The target is a YabP/YqfC family sporulation protein from Eubacteriales.

Target sequence: MTQVHFYDQTCVHVDGYRQIVSFDTTQVLLRCKKNMLVIEGNALRIASFDEAEITVRGDIAAVRWKVEEAEKHA

Starting antibody Fv, numbered sequentially along each chain: VH: QVQLVESGGGLVQPGRSLRLSCAASGFTFSSYIMHWVRQVPGKGLEWVSGILNLEDLAVYADFVKGRFTIARDNAKNSLFLQMNSLRAEDTALYYCAKLARLGGSDYYAMDVWGQGTTVTVSS VL: AIQMTQSPSSLSASVGDRVTITCRTSQTIDSYLNWYQQKPGKAPKLLIYDASSLQSGVPSRFSGSGYGTDFTLTISSLQPEDFATYFCQQNYVQFLAFGQGTKVEIK

Folding the sequences together gives this model.
Amino acid sequence: MTQVHFYDQTCVHVDGYRQIVSFDTTQVLLRCKKNMLVIEGNALRIASFDEAEITVRGDIAAVRWKVEEAEKHA
Amino acid sequence: QVQLVESGGGLVQPGRSLRLSCAASGFTFSSYIMHWVRQVPGKGLEWVSGILNLEDLAVYADFVKGRFTIARDNAKNSLFLQMNSLRAEDTALYYCAKLARLGGSDYYAMDVWGQGTTVTVSS
Amino acid sequence: AIQMTQSPSSLSASVGDRVTITCRTSQTIDSYLNWYQQKPGKAPKLLIYDASSLQSGVPSRFSGSGYGTDFTLTISSLQPEDFATYFCQQNYVQFLAFGQGTKVEIK
């Protein structure tokens, strides 16, 4: 089970992530059991992580589940 | 053409250091998490280390922790592995690999590997 | 750490044979398992991802199956270019791991 803890607008702690798959200063993508978790903001950095838990600091704007986009049509 | 080319391998004595390089081309290097994987002669593959795409934040296999340091230079499209306090068991062919999103799904895996560079640690 | 055990360590087969290689994990990894092919002197090449999905450019004679702790790679009709070593790899957690490999040799 994935748990997300907000500490004001400056820190997000995630318990139960599986992999860090993408990271930049505005977005962190975490693979969880079935879905991707998106952490959005500014000046994002990964403060710590281990096999199961990760802490992201910075200006946190949003945390959301990534919705799978419909197949694009030309 | 996505390409990864490792270099810097060689013959060294135990306790010495070596620095491996991986030159990347054909893709936006700074967008991808990178890995080092090694292959021990006559044995299997062992994951060594991974590094995040925009920071010097890294993960290491237990058997190299404290001895090896992964680094990247996004401006030069280069990945590095600094190997200190080398041991005979570090003798291997070292590959760099690119982590990428596969298919139309949110599945990520190492899709492109280099040819490898050989490290031999022997008296 | 998640341990990966392949069976068999090696096998001999003839062109046209059906070949099955197994990979067992020390804990559930759901479907997060990859298969790689490696020919002598070459880098590993991704064949199968997410247990059963074929990577682009991989012939349809290759297939993967499994969920949890038991996985199989099958080559339905072995071709001369398929003589190689095959590795499974767990892709479940940040700390990756590979099986010890299965060498497929010509009989």
């Amino acid at each position: 089970m994935t748990q997300v803890h907000f500490y004001d607008q400056t820190c997000v702690h995630v318990d139960g992530y599986r992999q860090i798959v993408s990271f930049d200063t505005t977005q962190v993508l975490l693979r969880c059991k079935k879905n991707m978790l998106v952490i959005e903001g500014n000046a994002l950095r990964i403060a710590s992580f281990d096999e199961a838990e990760i802490t992201v600091r910075g200006d946190i704007a949003a945390v959301r589940w990534k919705v799978e986009e419909a197949e694009k049509h030309a | 053409q996505v390409q990864l080319v490792e270099s810097g391998g060689g013959l060294v004595q135990p306790g010495r250091s070596l620095r491996l390089s991986c030159a990347a081309s054909g893709f936006t290097f700074s967008s991808y998490i990178m890995h080092w994987v090694r292959q021990v002669p006559g044995k299997g593959l062992e994951w060594v280390s991974g590094i995040l795409n925009l920071e010097d934040l890294a993960v290491y296999a237990d058997f190299v922790k404290g001895r090896f340091t992964i680094a990247r230079d996004n401006a030069k499209n280069s990945l590095f592995l600094q190997m200190n306090s080398l041991r005979a068991e570090d003798t291997a062919l070292y590959y760099c690999a690119k982590l990428a999103r596969l298919g139309g799904s949110d599945y990520y895996a190492m899709d492109v590997w280099g040819q490898g560079t050989t490290v031999t640690v022997s008296s | 750490a998640i341990q990966m055990t392949q069976s068999p360590s090696s096998l001999s087969a003839s062109v046209g044979d059906r070949v099955t290689i197994t990979c067992r994990t020390s804990q559930t990894i759901d479907s997060y398992l990859n298969w790689y092919q490696q020919k002598p002197g070459k880098a590993p090449k991704l064949l199968i991802y997410d247990a059963s999905s074929l990577q682009s450019g991989v012939p349809s004679r290759f297939s993967g199956s499994g969920y949890g702790t038991d996985f199989t790679l099958t080559i339905s009709s072995l071709q001369p270019e398929d003589f190689a070593t095959y590795f499974c790899q767990q892709n479940y957690v940040q700390f990756l791991a590979f099986g010890q490999g299965t060498k497929v040799e010509i009989k």

Nothing here was measured: the structures and all effects on binding are computed predictions.

The first variant is heavy-chain L99W in CDR-H3, where the leucine only grazes target V21. Predicted affinity rises, and this becomes the working design. The tryptophan lies against target Q19 and hydrogen-bonds to the V21 backbone, so the gain probably comes from its longer reach and its ring NH.

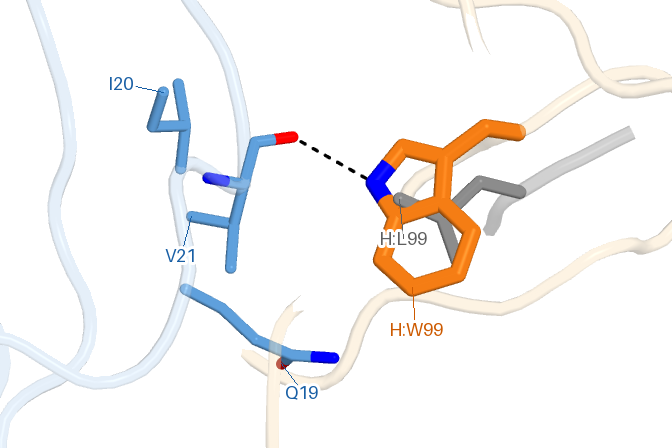
Heavy-chain L99W near target Q19, I20 and V21, with the old side chain gray, the new one orange and target residues blue. These views use one predicted model apiece and draw its polar contacts as dashes; the text goes by what most predictions agree on, which may be fewer bonds.

Heavy-chain L54F changes a CDR-H2 leucine that rests on target F23. The calculation disfavors it, so the leucine stays. The phenylalanine keeps F23 and also touches target D24 and T25. Those polar neighbors may offer a nonpolar ring little, though the contacts don't clearly explain the loss.

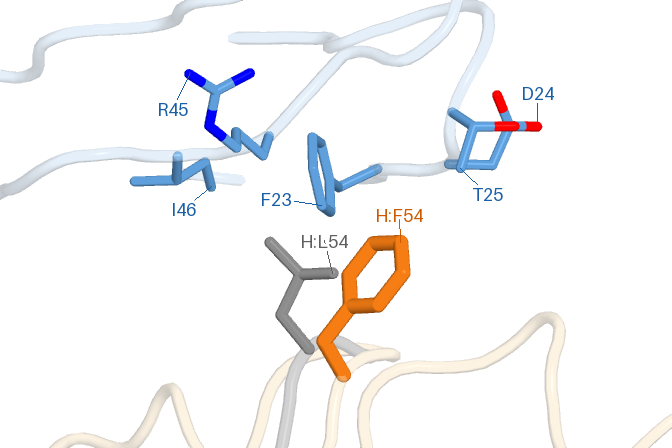
Heavy-chain L54F beside target F23, D24 and T25.

The next variant combines heavy-chain L52F, L54F and E55Q in CDR-H2. L52 sits among target I20, F23, I46 and F49, L54 touches F23, and E55 has no consistent partner. Predicted binding is stronger, and all three swaps enter the working design.

F52 keeps the same hydrophobic partners except I46, and F54 touches F23 and T25. Q55 lies against target F23, R45 and I46 and hydrogen-bonds to the I46 backbone, which an amide can do as a donor where a carboxylate cannot. Since L54F alone was a predicted loss, the benefit likely comes from the other swaps or from the combination.

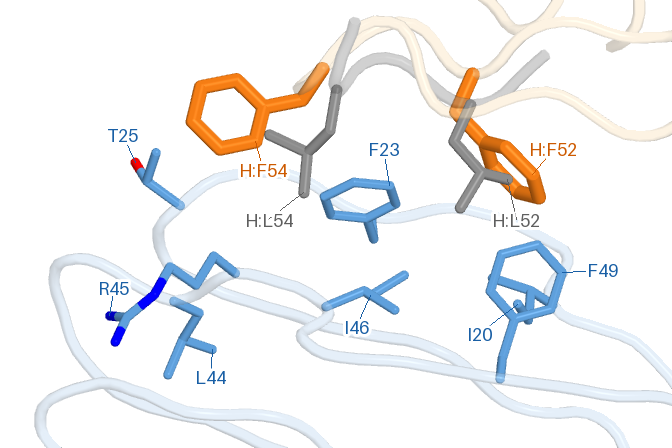
Heavy-chain L52F and L54F with target I20, F23, T25, I46 and F49.

Heavy-chain V59L lengthens a CDR-H2 side chain that contacts target F49. Predicted affinity is about unchanged, and valine is retained. Leucine meets the same ring and finds nothing new, so either aliphatic residue seems adequate.

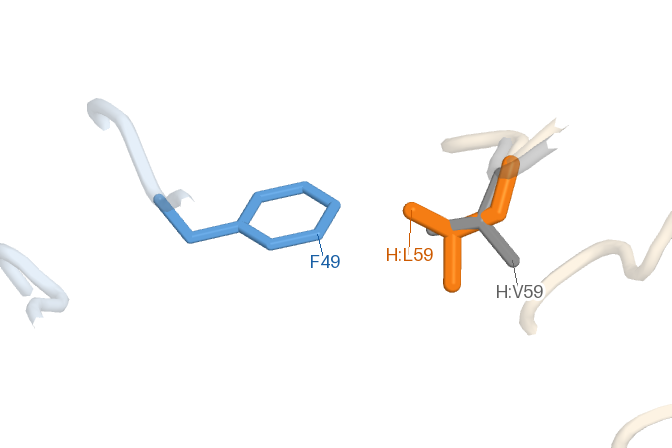
Heavy-chain V59L next to target F49.

Heavy-chain W99L reverses the first swap, removing the ring that touches target Q19 and bonds to the V21 backbone. The calculation sees little difference, and W99 stays. Leucine makes no lasting target contact, while nearby contacts rearrange, with heavy-chain D106 picking up target L29. The tryptophan's advantage apparently depends on the surrounding sequence.

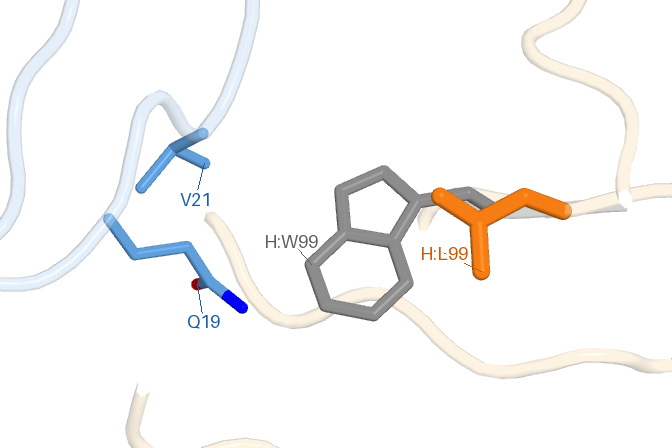
Heavy-chain W99L near target Q19 and V21.

Heavy-chain F52E, F54Y and L57Y come together with light-chain Y92F. F52 contacts target I20, F23 and F49, F54 contacts F23 and T25, and L57 contacts I46 and F49. Y92, in CDR-L3, lies against and hydrogen-bonds to target R18, with a backbone bond to R31. The result is a large predicted loss, and none is kept.

The binder shifts on the target. E52 retains only F23, Y54 moves to D24, and Y57 takes up F23, R45 and I46 as heavy-chain Q55 loses F23 and R45. Light-chain F92 lacks the hydrogen bond to R18. Putting a charge in the hydrophobic patch is a plausible cause, but the swaps can't be separated here.

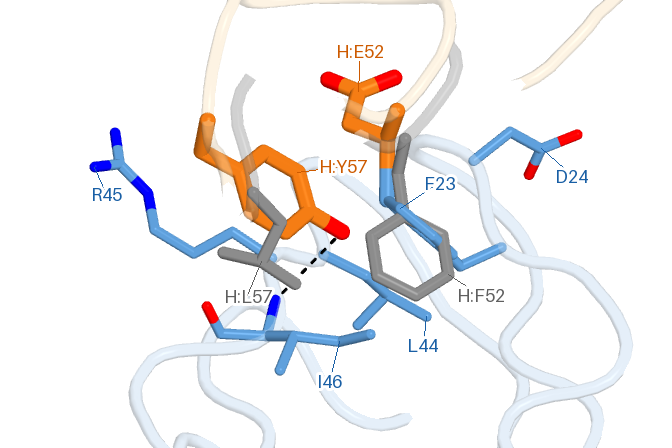
Heavy-chain L57Y and F52E near target F23, D24, R45 and I46, with the old binder laid onto the new pose.

Heavy-chain F54Y alone adds a hydroxyl to the ring touching target F23 and T25. Predicted binding holds level, so F54 remains. Tyrosine makes the same contacts, which suggests this swap was not the main problem in the previous variant.

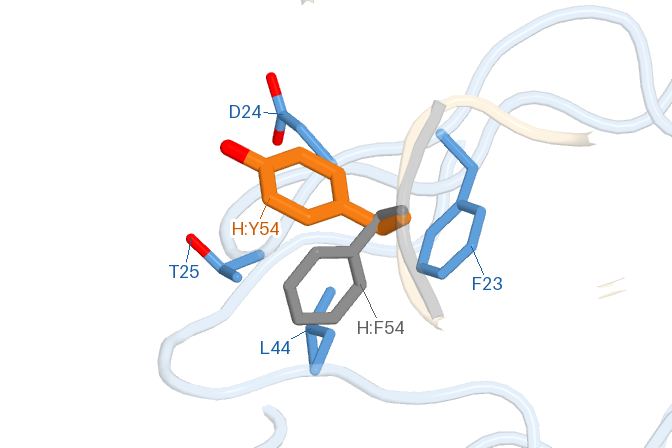
Heavy-chain F54Y beside target F23, D24 and T25.

Light-chain F95R replaces a CDR-L3 ring that lies against target E51. This one is favored by the calculation and joins the working design. Arginine forms a salt bridge with E51, and an opposite charge probably suits that carboxylate better than a nonpolar ring does.

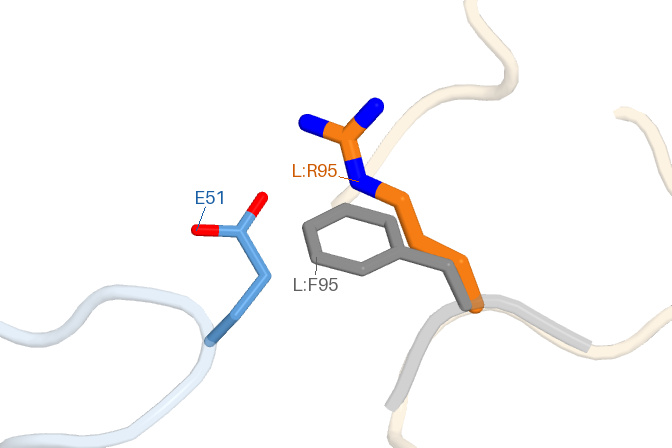
Light-chain F95R next to target E51.

Heavy-chain Q55I, W99L and D106S are tried together. Q55 contacts target F23, R45 and I46, and W99 contacts Q19 and V21. D106, in CDR-H3, touches target M36 and salt-bridges to K66, though it also sits near acidic E69. Predicted affinity falls sharply, and the variant is dropped.

I55 keeps only F23, L99 has no stable partner, and S106 hydrogen-bonds to target E68. The salt bridge from light-chain D30 to target K33 also disappears. W99L was about neutral earlier, so losing the I46 backbone bond or the K66 pairing is the likelier explanation.

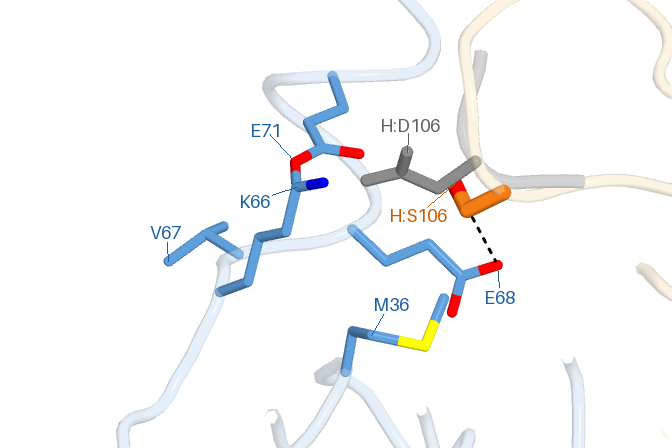
Heavy-chain D106S near target M36, K66 and E68.

Light-chain D30Y changes the CDR-L1 aspartate that salt-bridges to target K33. There is no clear predicted gain or loss, so D30 stays. The tyrosine lies along target K33 and K34, and light-chain Y32 gains contact with K34, including a bond to its backbone. Packing against the lysines seems to roughly repay the lost charge pair.

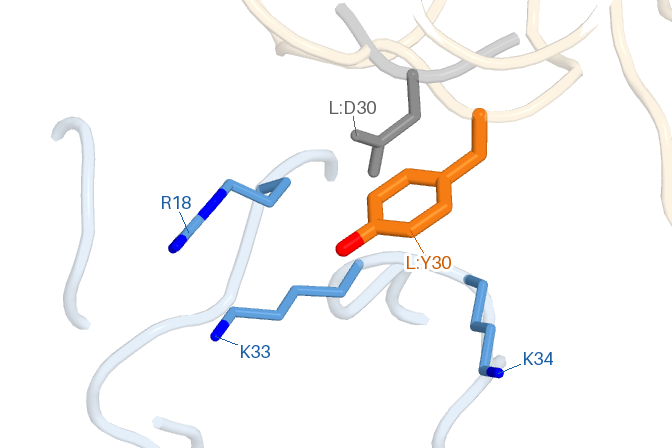
Light-chain D30Y beside target K33 and K34.

Another variant pairs heavy-chain Q55E with light-chain D50G, N91L and Y92S. Q55 contacts target F23, R45 and I46, while D50 in CDR-L2 has no regular partner. In CDR-L3, N91 hydrogen-bonds to target Q19, Y92 engages R18, and both bond through their backbones to R31. Predicted binding is much weaker, and the working design stands.

E55 gains a salt bridge to R45 but gives up F23 and I46. L91 touches target V21, S92 bonds to the I20 backbone, and G50 touches nothing. The binder has moved, perhaps because it lost the polar contacts that aligned CDR-L3, and the new salt bridge does not make up for it.

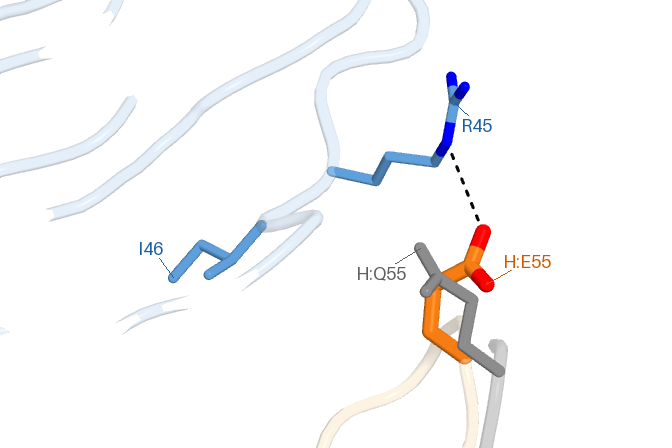
Heavy-chain Q55E near target R45 and I46, with the old binder laid onto the new pose.

Next come heavy-chain N53Y, W99L and D106Q. N53, in CDR-H2, hydrogen-bonds to the target F23 backbone, W99 meets Q19 and V21, and D106 meets M36 and K66. The calculation strongly disfavors the set, and it is discarded.

Y53 preserves the backbone bond and adds packing on F23, while L99 loses hold of the target. Q106 keeps M36 but not K66, and the light-chain D30 bridge to target K33 goes again. Both variants that neutralize heavy-chain D106 show large predicted losses, hinting that its charge matters, although neither isolates it.

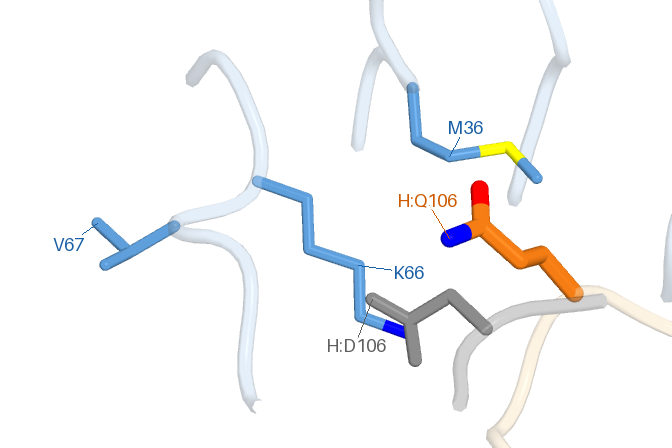
Heavy-chain D106Q near target M36 and K66.

Heavy-chain F54L and W99L are combined with light-chain Y92D and R95E. The old residues contact target F23 and T25 (F54), Q19 and V21 (W99), R18 and R31 (Y92), and E51 (R95). A steep fall in predicted affinity follows, so nothing carries forward.

L54 touches F23 and D24, and L99 just brushes V21. D92 salt-bridges to both R18 and R31 but loses the ring's packing, while E95 has no partner. Reversing the charge that faced E51 is a likely contributor, and new salt bridges again fail to compensate.

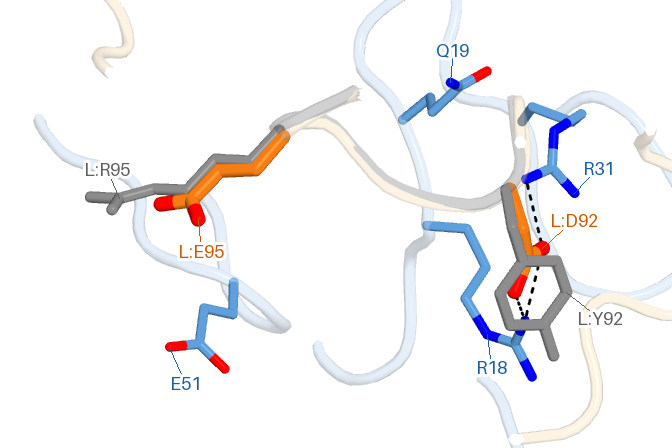
Light-chain Y92D and R95E with target R18, R31 and E51.

Heavy-chain Y32H alters a CDR-H1 residue with no persistent target contact. Predicted affinity hardly moves, and the tyrosine is kept. Histidine doesn't engage the target either, which fits a position outside the interface.

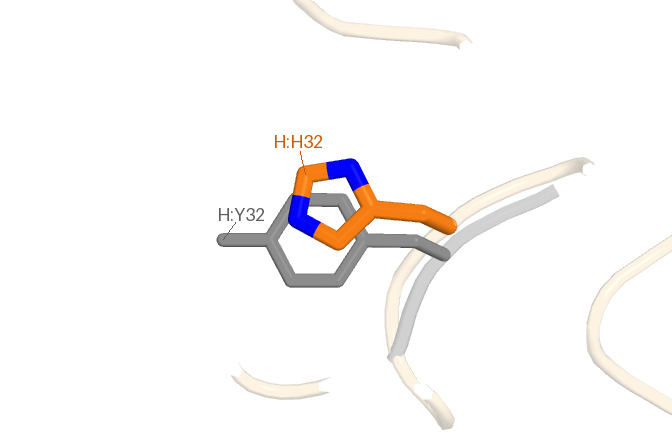
Heavy-chain Y32H, with no target residue close enough to be drawn.

Light-chain Y32R replaces the CDR-L1 ring resting on target R31. It brings a predicted loss and is set aside. The arginine hydrogen-bonds to target Q19 and still touches R31, but now puts two positive charges side by side. That repulsion may be why neighboring contacts go, including light-chain D30 with target K33 and light-chain N91 with R31.

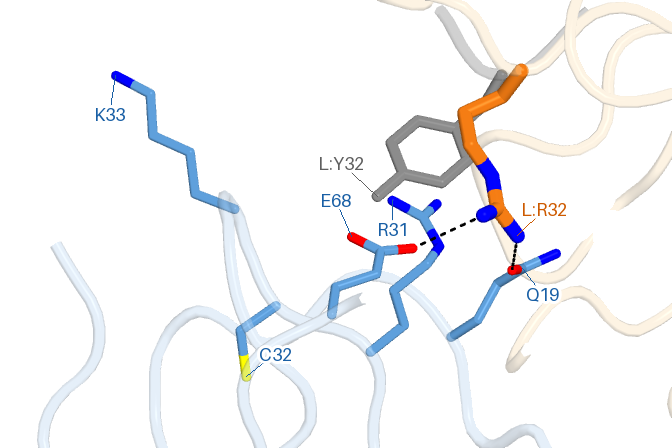
Light-chain Y32R near target Q19, R31 and K33.

Heavy-chain L57F enlarges the CDR-H2 leucine that contacts target I46 and F49. Predicted binding is far weaker, so L57 remains. Phenylalanine touches the same residues, and light-chain N91 loses its backbone bond to target R31. These contacts don't explain so large a drop, though the rigid ring may fit poorly here.

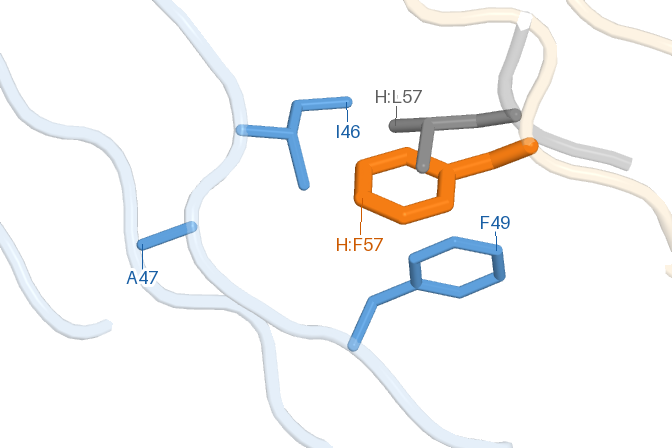
Heavy-chain L57F beside target I46, A47 and F49.

Heavy-chain F54L and W99L return with light-chain Q94F. F54 touches target F23 and T25, W99 touches Q19 and V21, and Q94 in CDR-L3 lies against I20 and hydrogen-bonds to its backbone. The predicted loss is large, and the working design is unchanged.

The calculation finds no reliable placement for this binder, so new contacts can't be read. Q94F is a suspect, because a phenyl ring cannot make that hydrogen bond and both leucines were present in the starting design, but it isn't tested alone.

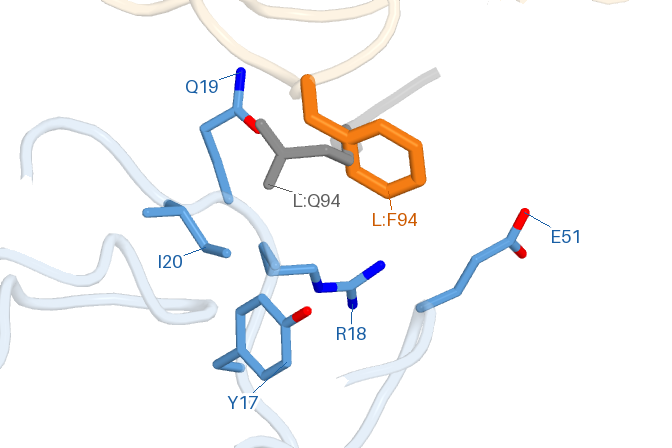
Light-chain Q94F with target R18, Q19 and I20.

Heavy-chain Y32H, A100S and Y107K go in with light-chain D30Y. None of the three heavy-chain residues, in CDR-H1 and CDR-H3, holds a target contact, while D30 salt-bridges to target K33. Predicted affinity rises, and all four swaps are adopted.

Y30 lies along target K33 and K34, and the new heavy-chain residues still have no regular partners. Heavy-chain D106, however, gains target V21 and R31, while heavy-chain W99 loses Q19 and V21. Y32H and D30Y were each about neutral alone, so S100 and K107 may be repositioning CDR-H3, or the swaps may work only together.

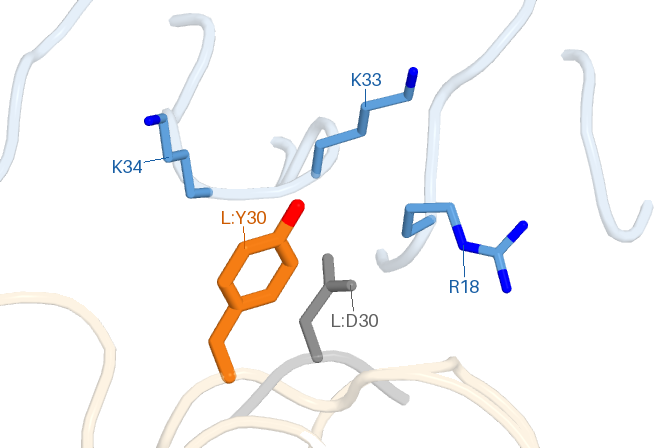
Light-chain D30Y near target R18, K33 and K34.

That variant is the best overall, with a confidently modelled interface and much stronger predicted binding than the start. It carries heavy-chain Y32H, L52F, L54F, E55Q, L99W, A100S and Y107K, plus light-chain D30Y and F95R.

Final sequence: VH: QVQLVESGGGLVQPGRSLRLSCAASGFTFSSHIMHWVRQVPGKGLEWVSGIFNFQDLAVYADFVKGRFTIARDNAKNSLFLQMNSLRAEDTALYYCAKWSRLGGSDKYAMDVWGQGTTVTVSS VL: AIQMTQSPSSLSASVGDRVTITCRTSQTIYSYLNWYQQKPGKAPKLLIYDASSLQSGVPSRFSGSGYGTDFTLTISSLQPEDFATYFCQQNYVQRLAFGQGTKVEIK

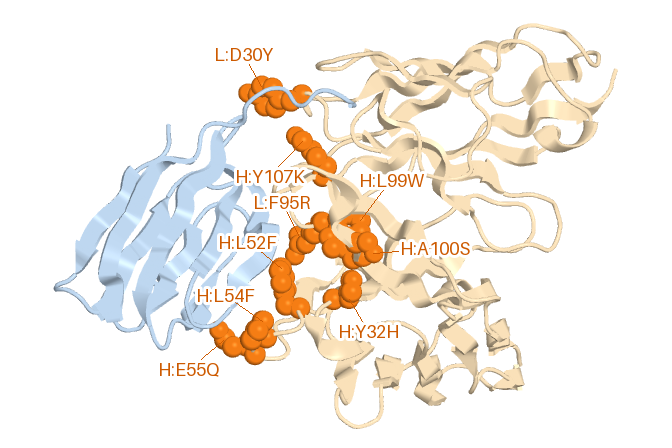
The final complex, with the target pale blue, the binder pale orange and the side chains that differ from the start as orange spheres.

For this target, the predictions favor covering the hydrophobic patch of I20, F23, I46 and F49 with CDR-H2. On the heavy chain, that means a nonpolar residue at 52, leucine at 57, valine or leucine at 59, and glutamine at 55 to bond to the target I46 backbone. Position 54 accepts either phenylalanine or tyrosine in that setting. An acidic heavy-chain 106 appears useful, pairing with target K66 earlier and R31 in the final design, whereas the benefit of heavy-chain W99 depends on context.

On the light chain, the predictions favor keeping N91, Y92 and Q94, which hydrogen-bond to target R18 through I20 and R31, although these were only changed in groups. They also favor arginine at 95 opposite target E51 and tyrosine at 32 against target R31. Position 30 can meet target K33 with either aspartate or tyrosine.

The clearest things to avoid are phenylalanine at heavy-chain 57 and a positive charge at light-chain 32. On less direct evidence, the predictions also argue against acids at heavy-chain 52 or light-chain 95, and against giving up established packing and hydrogen bonds for a new salt bridge.